# Side-chain substitutions in a minibinder against RimP

The target is ribosome maturation factor RimP from Vulcanisaeta.

Target sequence: MKSSLIQRELKALVDGVLKSLEVKSLRYTRVSVRDSKQGLEVSIKIYLESPIRFNSISEVIKVLTSKYGIAPSDIMIYAPHTRAIKLLFTLKR

Starting binder sequence: MAEFALKVGGYSARAEFPTDEETIAASMAMLDENADEPFDADIAFAAFRRVARQFSRKLGRKVKATIEPVPAEEYERELEEFREYRRRGRGQ

This is the structural model for those sequences.
Amino acid sequence: MKSSLIQRELKALVDGVLKSLEVKSLRYTRVSVRDSKQGLEVSIKIYLESPIRFNSISEVIKVLTSKYGIAPSDIMIYAPHTRAIKLLFTLKR
Amino acid sequence: MAEFALKVGGYSARAEFPTDEETIAASMAMLDENADEPFDADIAFAAFRRVARQFSRKLGRKVKATIEPVPAEEYERELEEFREYRRRGRGQ
């Protein structure tokens, strides 16, 4: 139950930030949450037509850290190619 | 010690800092110094190295910063995930 609620919250939050920043290259976001020994492992995938600005990433990170009480450095930024950004972190407990 | 890390393209960058506070400051400085730039590999890694060097000077000791290839299996899996996404029509 908590993982599906958090998944919906995260997607709405990230979509809201990216839309407010008018990220024109945004195509779609996808959130997955997996339960593990360390906590809830979160993967936020942002699909793009072209690379987004650093500022867009930092604004998403600021909102995530504020909402969930995690540090910016706890969020792994993974851009496997120019058309995707993944944000990976664990919510403990 | 606390770690700041990111991955771009086929490479992983990592740096270890003495405290959580310094790690947070470094990660945000990297993003803020290039706020208007596109997030691509060359710009991201240049920013990462510059921040590590700046903090080394500030702290009076070397911040260990490394950039190494991502394991090939991991990288290929990410590329295949993106190709599959494109084939299913979500990218239109």

All structures and binding effects described here are model predictions, and experiments might show otherwise.

## The first helix, first strand and adjoining loop

In round 1, predicted affinity after N34L stands far below that of the starting design, which remains the current lead. The binder's N34, in its first helix, rests against target F54. The leucine variant cannot be placed reliably on the target, so its contacts offer no explanation.

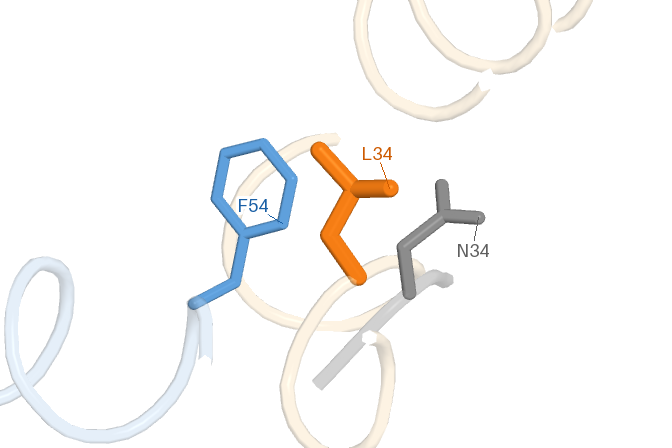
N34L beside target F54, with the old side chain in gray, the new one in orange and the target in blue. Only one of the repeated predictions is pictured each time, with dashes for its possible hydrogen bonds; the text follows the consensus of the predictions, so the two can differ.

Relative to the current lead, K7R makes the modelled interaction neither stronger nor weaker, and is set aside. Both residues at this first-strand position form backbone hydrogen bonds with target I77 and A79 and lie against Y78. Arginine also reaches target M76, but the unchanged backbone pairing probably matters more.

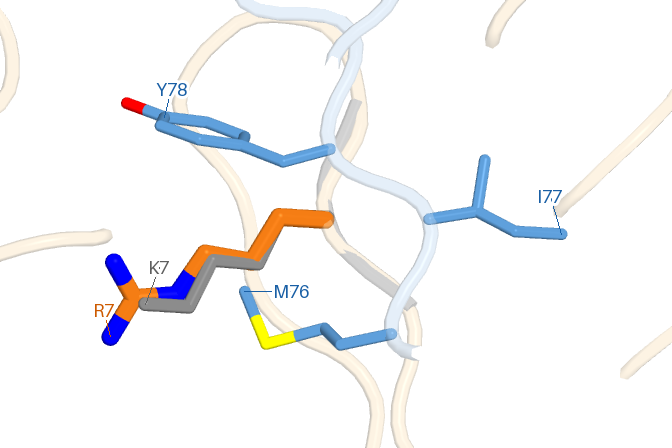
K7R with target M76, I77 and Y78.

Should A35Q be made, recognition of the target is expected to continue essentially unaltered. This loop position bonds to target N55 backbone to backbone, which either residue can do. The longer side chain adds no contact of its own, and alanine stays.

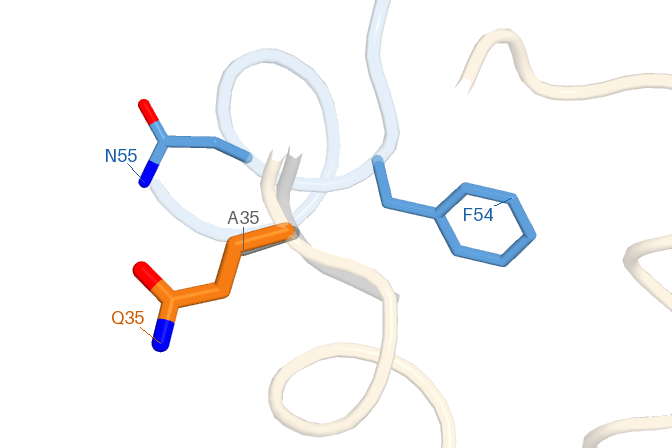
A35Q with target F54 and N55.

With I24S, in round 4, the computed association seems to improve greatly. Isoleucine in the first helix lies against target A71 and P72; serine keeps the P72 contact and hydrogen-bonds to S73. A small polar residue may let the helix settle better, since binder M28 and L31 also gain contacts with target S58 and I57, respectively. This variant becomes the current lead.

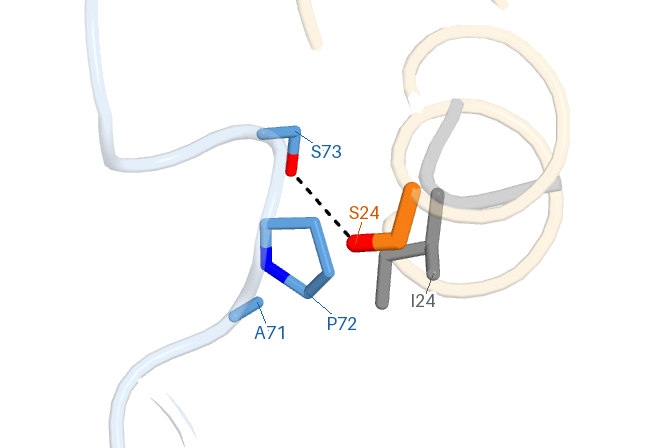
I24S with target A71, P72 and S73.

When D20K is introduced into the current lead, predicted binding is improved, and the substitution is carried forward. Aspartate, a helical turn from position 24, only grazes target S73. Lysine meets target A71 and forms a salt bridge with D74, suggesting that a positive charge better complements this acidic spot.

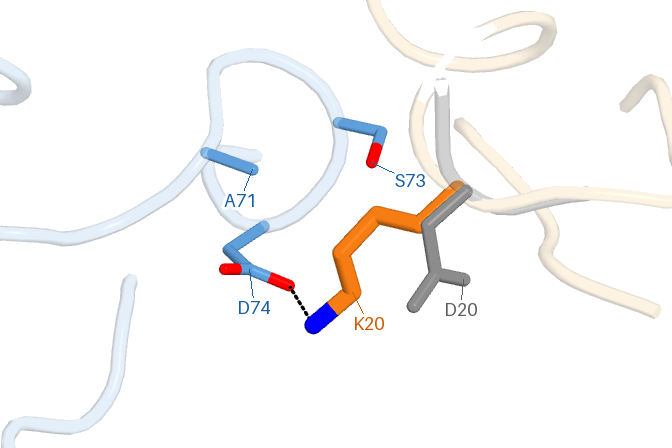
D20K with target A71, S73 and D74.

The F4S variant's modelled binding parallels that of the current lead. The first-strand phenylalanine touches target S73, whereas serine finds no lasting partner, and binder K20 loses its contact with target A71. Both contacts appear dispensable, but the lead keeps F4.

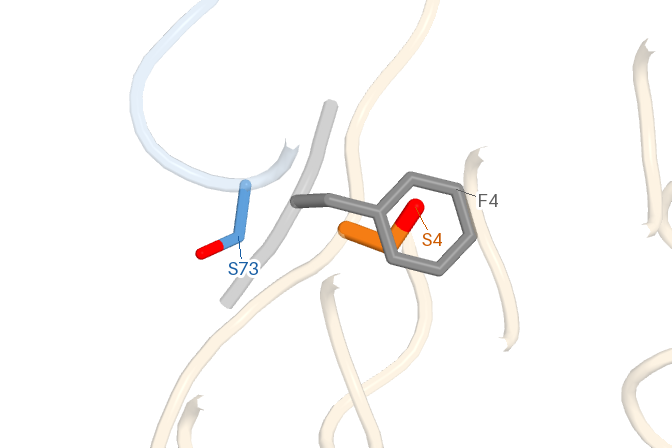
F4S with target S73.

Round 7 returns to N34L, and predicted affinity stands far below that of the current lead. This time leucine is placed against target F54, as asparagine is, while binder L31 loses target I57. These changes hardly explain so large a penalty; asparagine may favor the local backbone shape where the helix ends. N34 is retained.

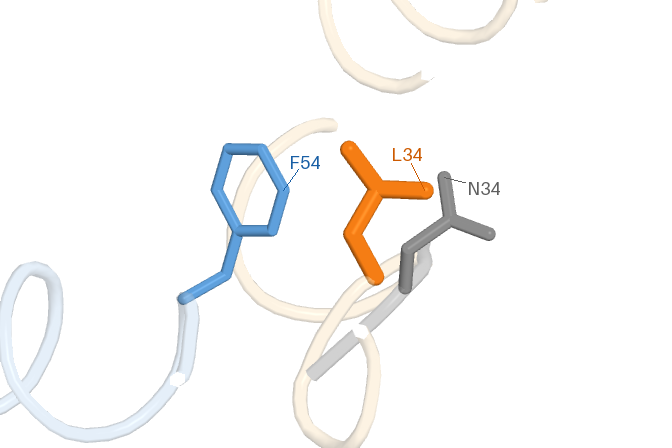
N34L with target F54.

## The loops and their flanking positions

Relative to the current lead, G9E and A35F together make the computed interaction weaker, and neither is kept. The two loop positions preserve their backbone bonds to target A79 and N55, respectively, and phenylalanine also leans on N55. Elsewhere, binder A44 loses target F54 and binder Y75 loses target P80. Losing glycine's flexibility could be costly, but the two effects cannot be separated.

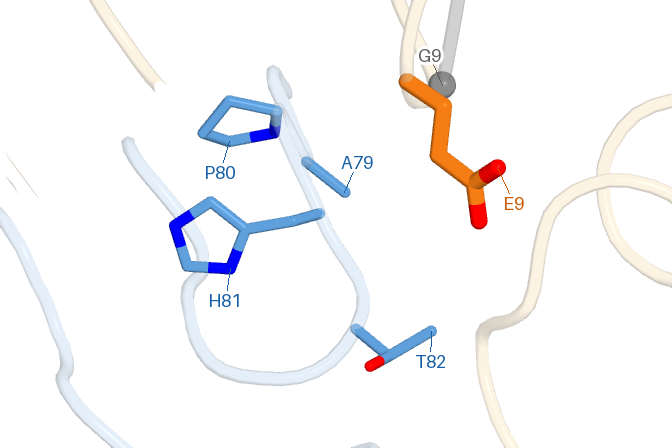
G9E with target A79, P80, H81 and T82.

Should T23A and D40V be made, as in round 9, recognition is predicted to improve. Alanine in the first helix gives up most of threonine's contact with target S73. In the loop, an aspartate that only skims target F54 and T82 becomes a valine resting on P51, a plausible nonpolar match. Binder M30 and L31 also gain target F54, and binder D32 forms a salt bridge with target K62. Both substitutions enter the current lead, with the credit unresolved.

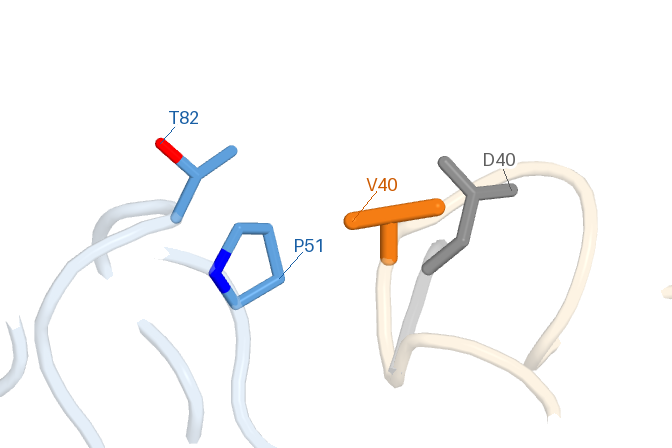
D40V with target P51 and T82.

With A5F and S24M, the modelled association seems to deteriorate, and the pair is dropped. Phenylalanine in the first strand contacts target M76, which alanine scarcely reaches. Methionine covers target A71 and P72 but forfeits serine's hydrogen bonds to S73. Its resemblance to the earlier isoleucine fits a preference for serine, although A5F may contribute.

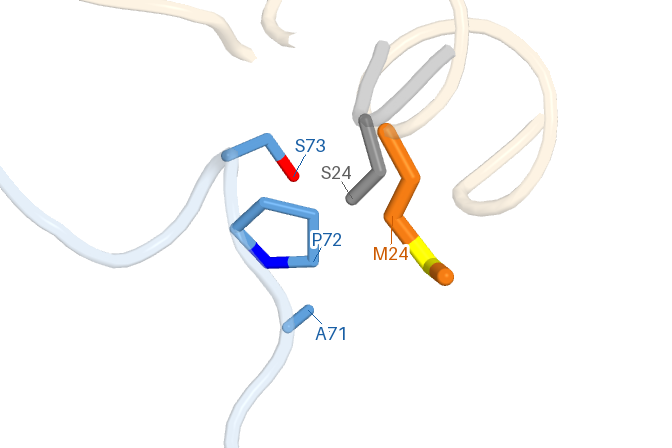
S24M with target A71, P72 and S73.

When D36W and E37W are introduced into the current lead, predicted binding is greatly weakened. In this loop, W36 touches target I52 and R53 but cannot keep aspartate's salt bridge to R53. W37 shifts its backbone bond from target F54 to I52 and spreads over much of the hydrophobic patch that binder F39 occupies in the lead. Lost charge pairing and a displaced loop are both plausible causes, and neither tryptophan is retained.

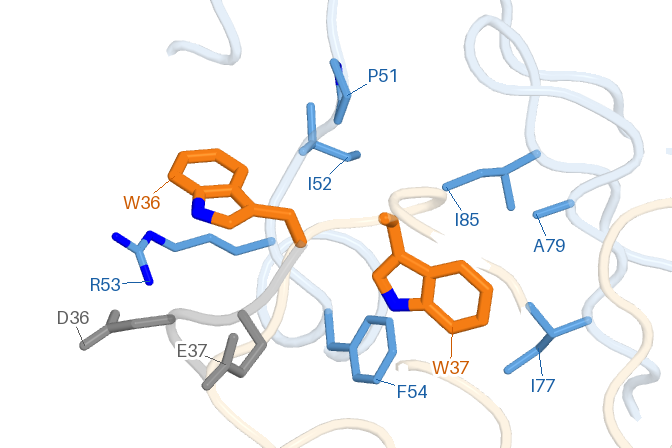
D36W and E37W, with the old binder overlaid on the new pose, beside target P51, I52, R53, F54, I77, A79 and I85.

## Contacts along the helices

In round 12, the variant with I43M and Y85S underperforms the current lead in computed binding and is discarded. Methionine in the second helix maintains isoleucine's contact with target F54. In the third helix, serine hardly reaches target Y28 and Y47, against which tyrosine rests. Lost aromatic packing is a reasonable explanation, though this round does not isolate it.

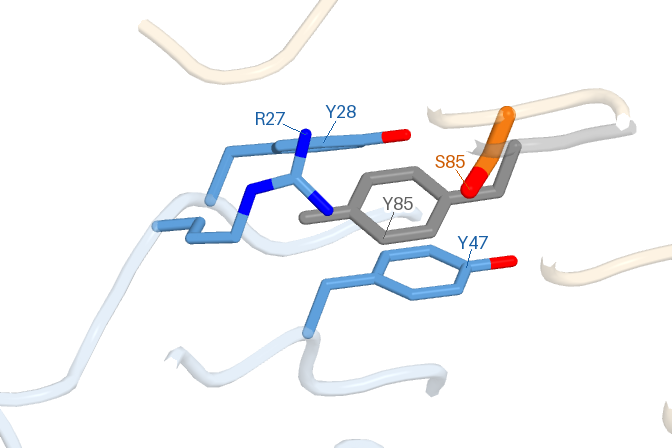
Y85S with target R27, Y28 and Y47.

Predicted affinity after N34I stands below that of the current lead, so asparagine stays. Isoleucine still touches target F54, but binder M30 and A47 no longer do. Together with the leucine variants, this suggests that a bulky aliphatic residue here disturbs the arrangement around that ring.

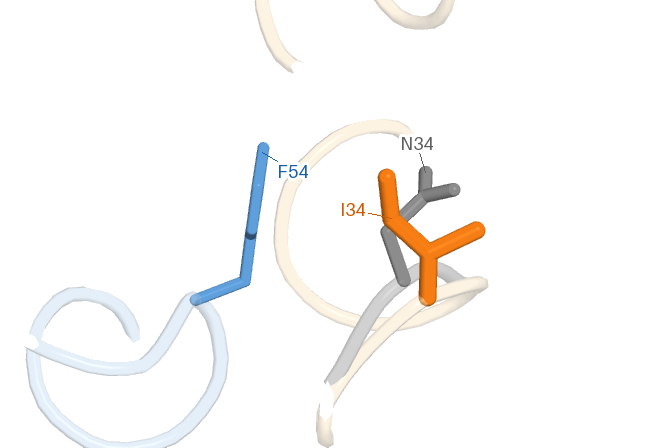
N34I with target F54.

Relative to the current lead, L31H makes the modelled interaction neither stronger nor weaker, and is not adopted. Histidine in the first helix keeps leucine's contacts with target F54, I57 and S58, loses I77 and adds a hydrogen bond to the F54 backbone. Binder D32 meanwhile loses its bonds to target S58 and K62, so gains and losses may cancel.

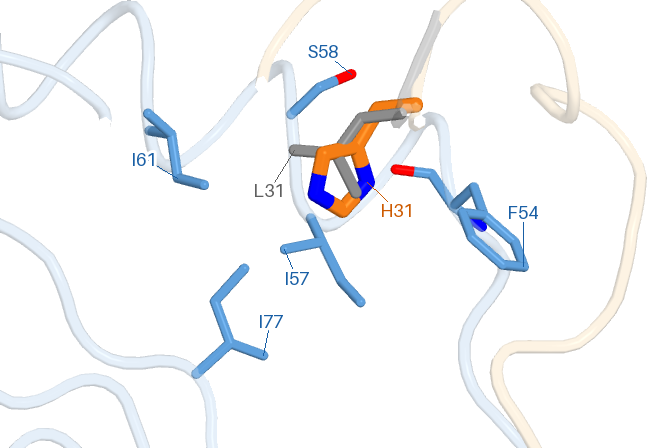
L31H with target F54, I57, S58, I61 and I77.

Should M30L be made, recognition is expected to continue much as before. Either hydrophobic side chain reaches target F54 from the first helix, and the lost contacts of binder L6 with target I77 and binder A47 with target F54 carry no evident cost. Methionine remains.

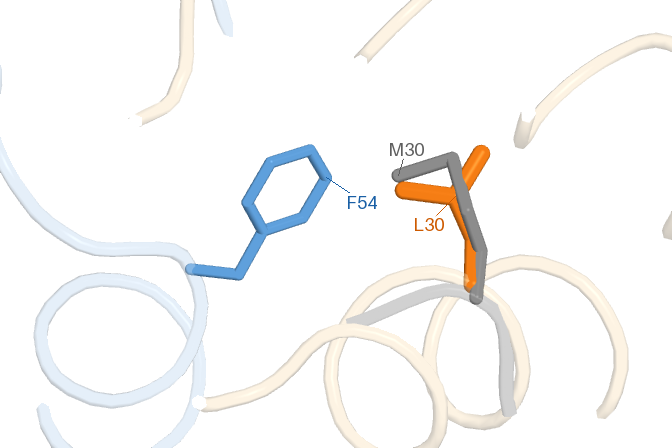
M30L with target F54.

With D32F and E81D, the computed association seems to hold. Phenylalanine in the first helix abandons aspartate's bonds to target S58 and K62 without finding a stable replacement. In the third helix, D81 keeps the salt bridge to target K45, trades that to K86 for one to R30, and hydrogen-bonds to Y47. The effects may offset each other or both be small, and the current lead is unchanged.

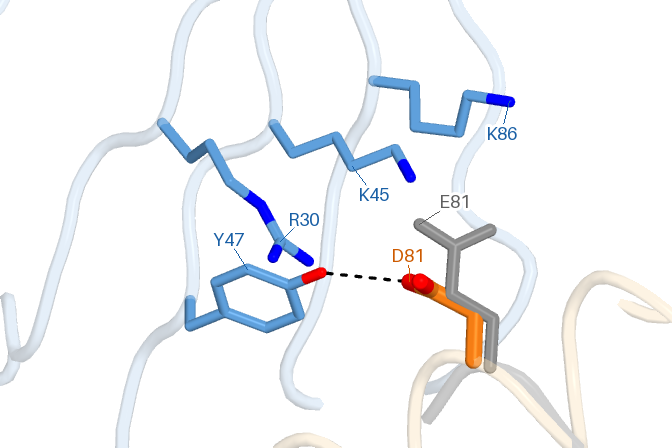
E81D with target R30, K45, Y47 and K86.

## The interface as a whole

The best design of the series, from round 9, carries D20K, T23A, I24S and D40V. It ranks far above the start in predicted binding, and its interface is modelled with confidence.

Final binder sequence: MAEFALKVGGYSARAEFPTKEEASAASMAMLDENADEPFVADIAFAAFRRVARQFSRKLGRKVKATIEPVPAEEYERELEEFREYRRRGRGQ

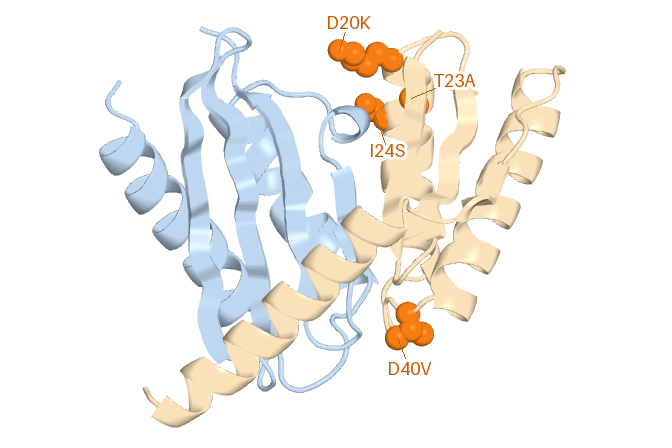
The final complex, with the target in pale blue, the binder in pale orange and side chains that differ from the start as orange spheres.

The predictions favor a binder that pairs its backbone with the target in two places: positions 7 and 9 with target I77 and A79, and positions 35, 37 and 39 with target N55, F54 and I52. Binder M30, L31, F39 and I43 surround target F54 with nonpolar side chains, though histidine is tolerated at 31. Along the first helix, the preferred residues are lysine at 20, facing target D74, a small hydrogen-bonding serine at 24, facing target S73, and asparagine at 34.

Paired substitutions give less specific support to alanine at 23 with valine at 40, acidic residues at 36 and 37, and an aromatic residue at 85 against target Y28 and Y47. The predictions argue against leucine or isoleucine at 34, large hydrophobic residues at 24, tryptophans at both 36 and 37, and G9E combined with A35F. Added hydrophobic bulk is not expected to help where it displaces the polar bonds that appear to hold the helix and loop in position.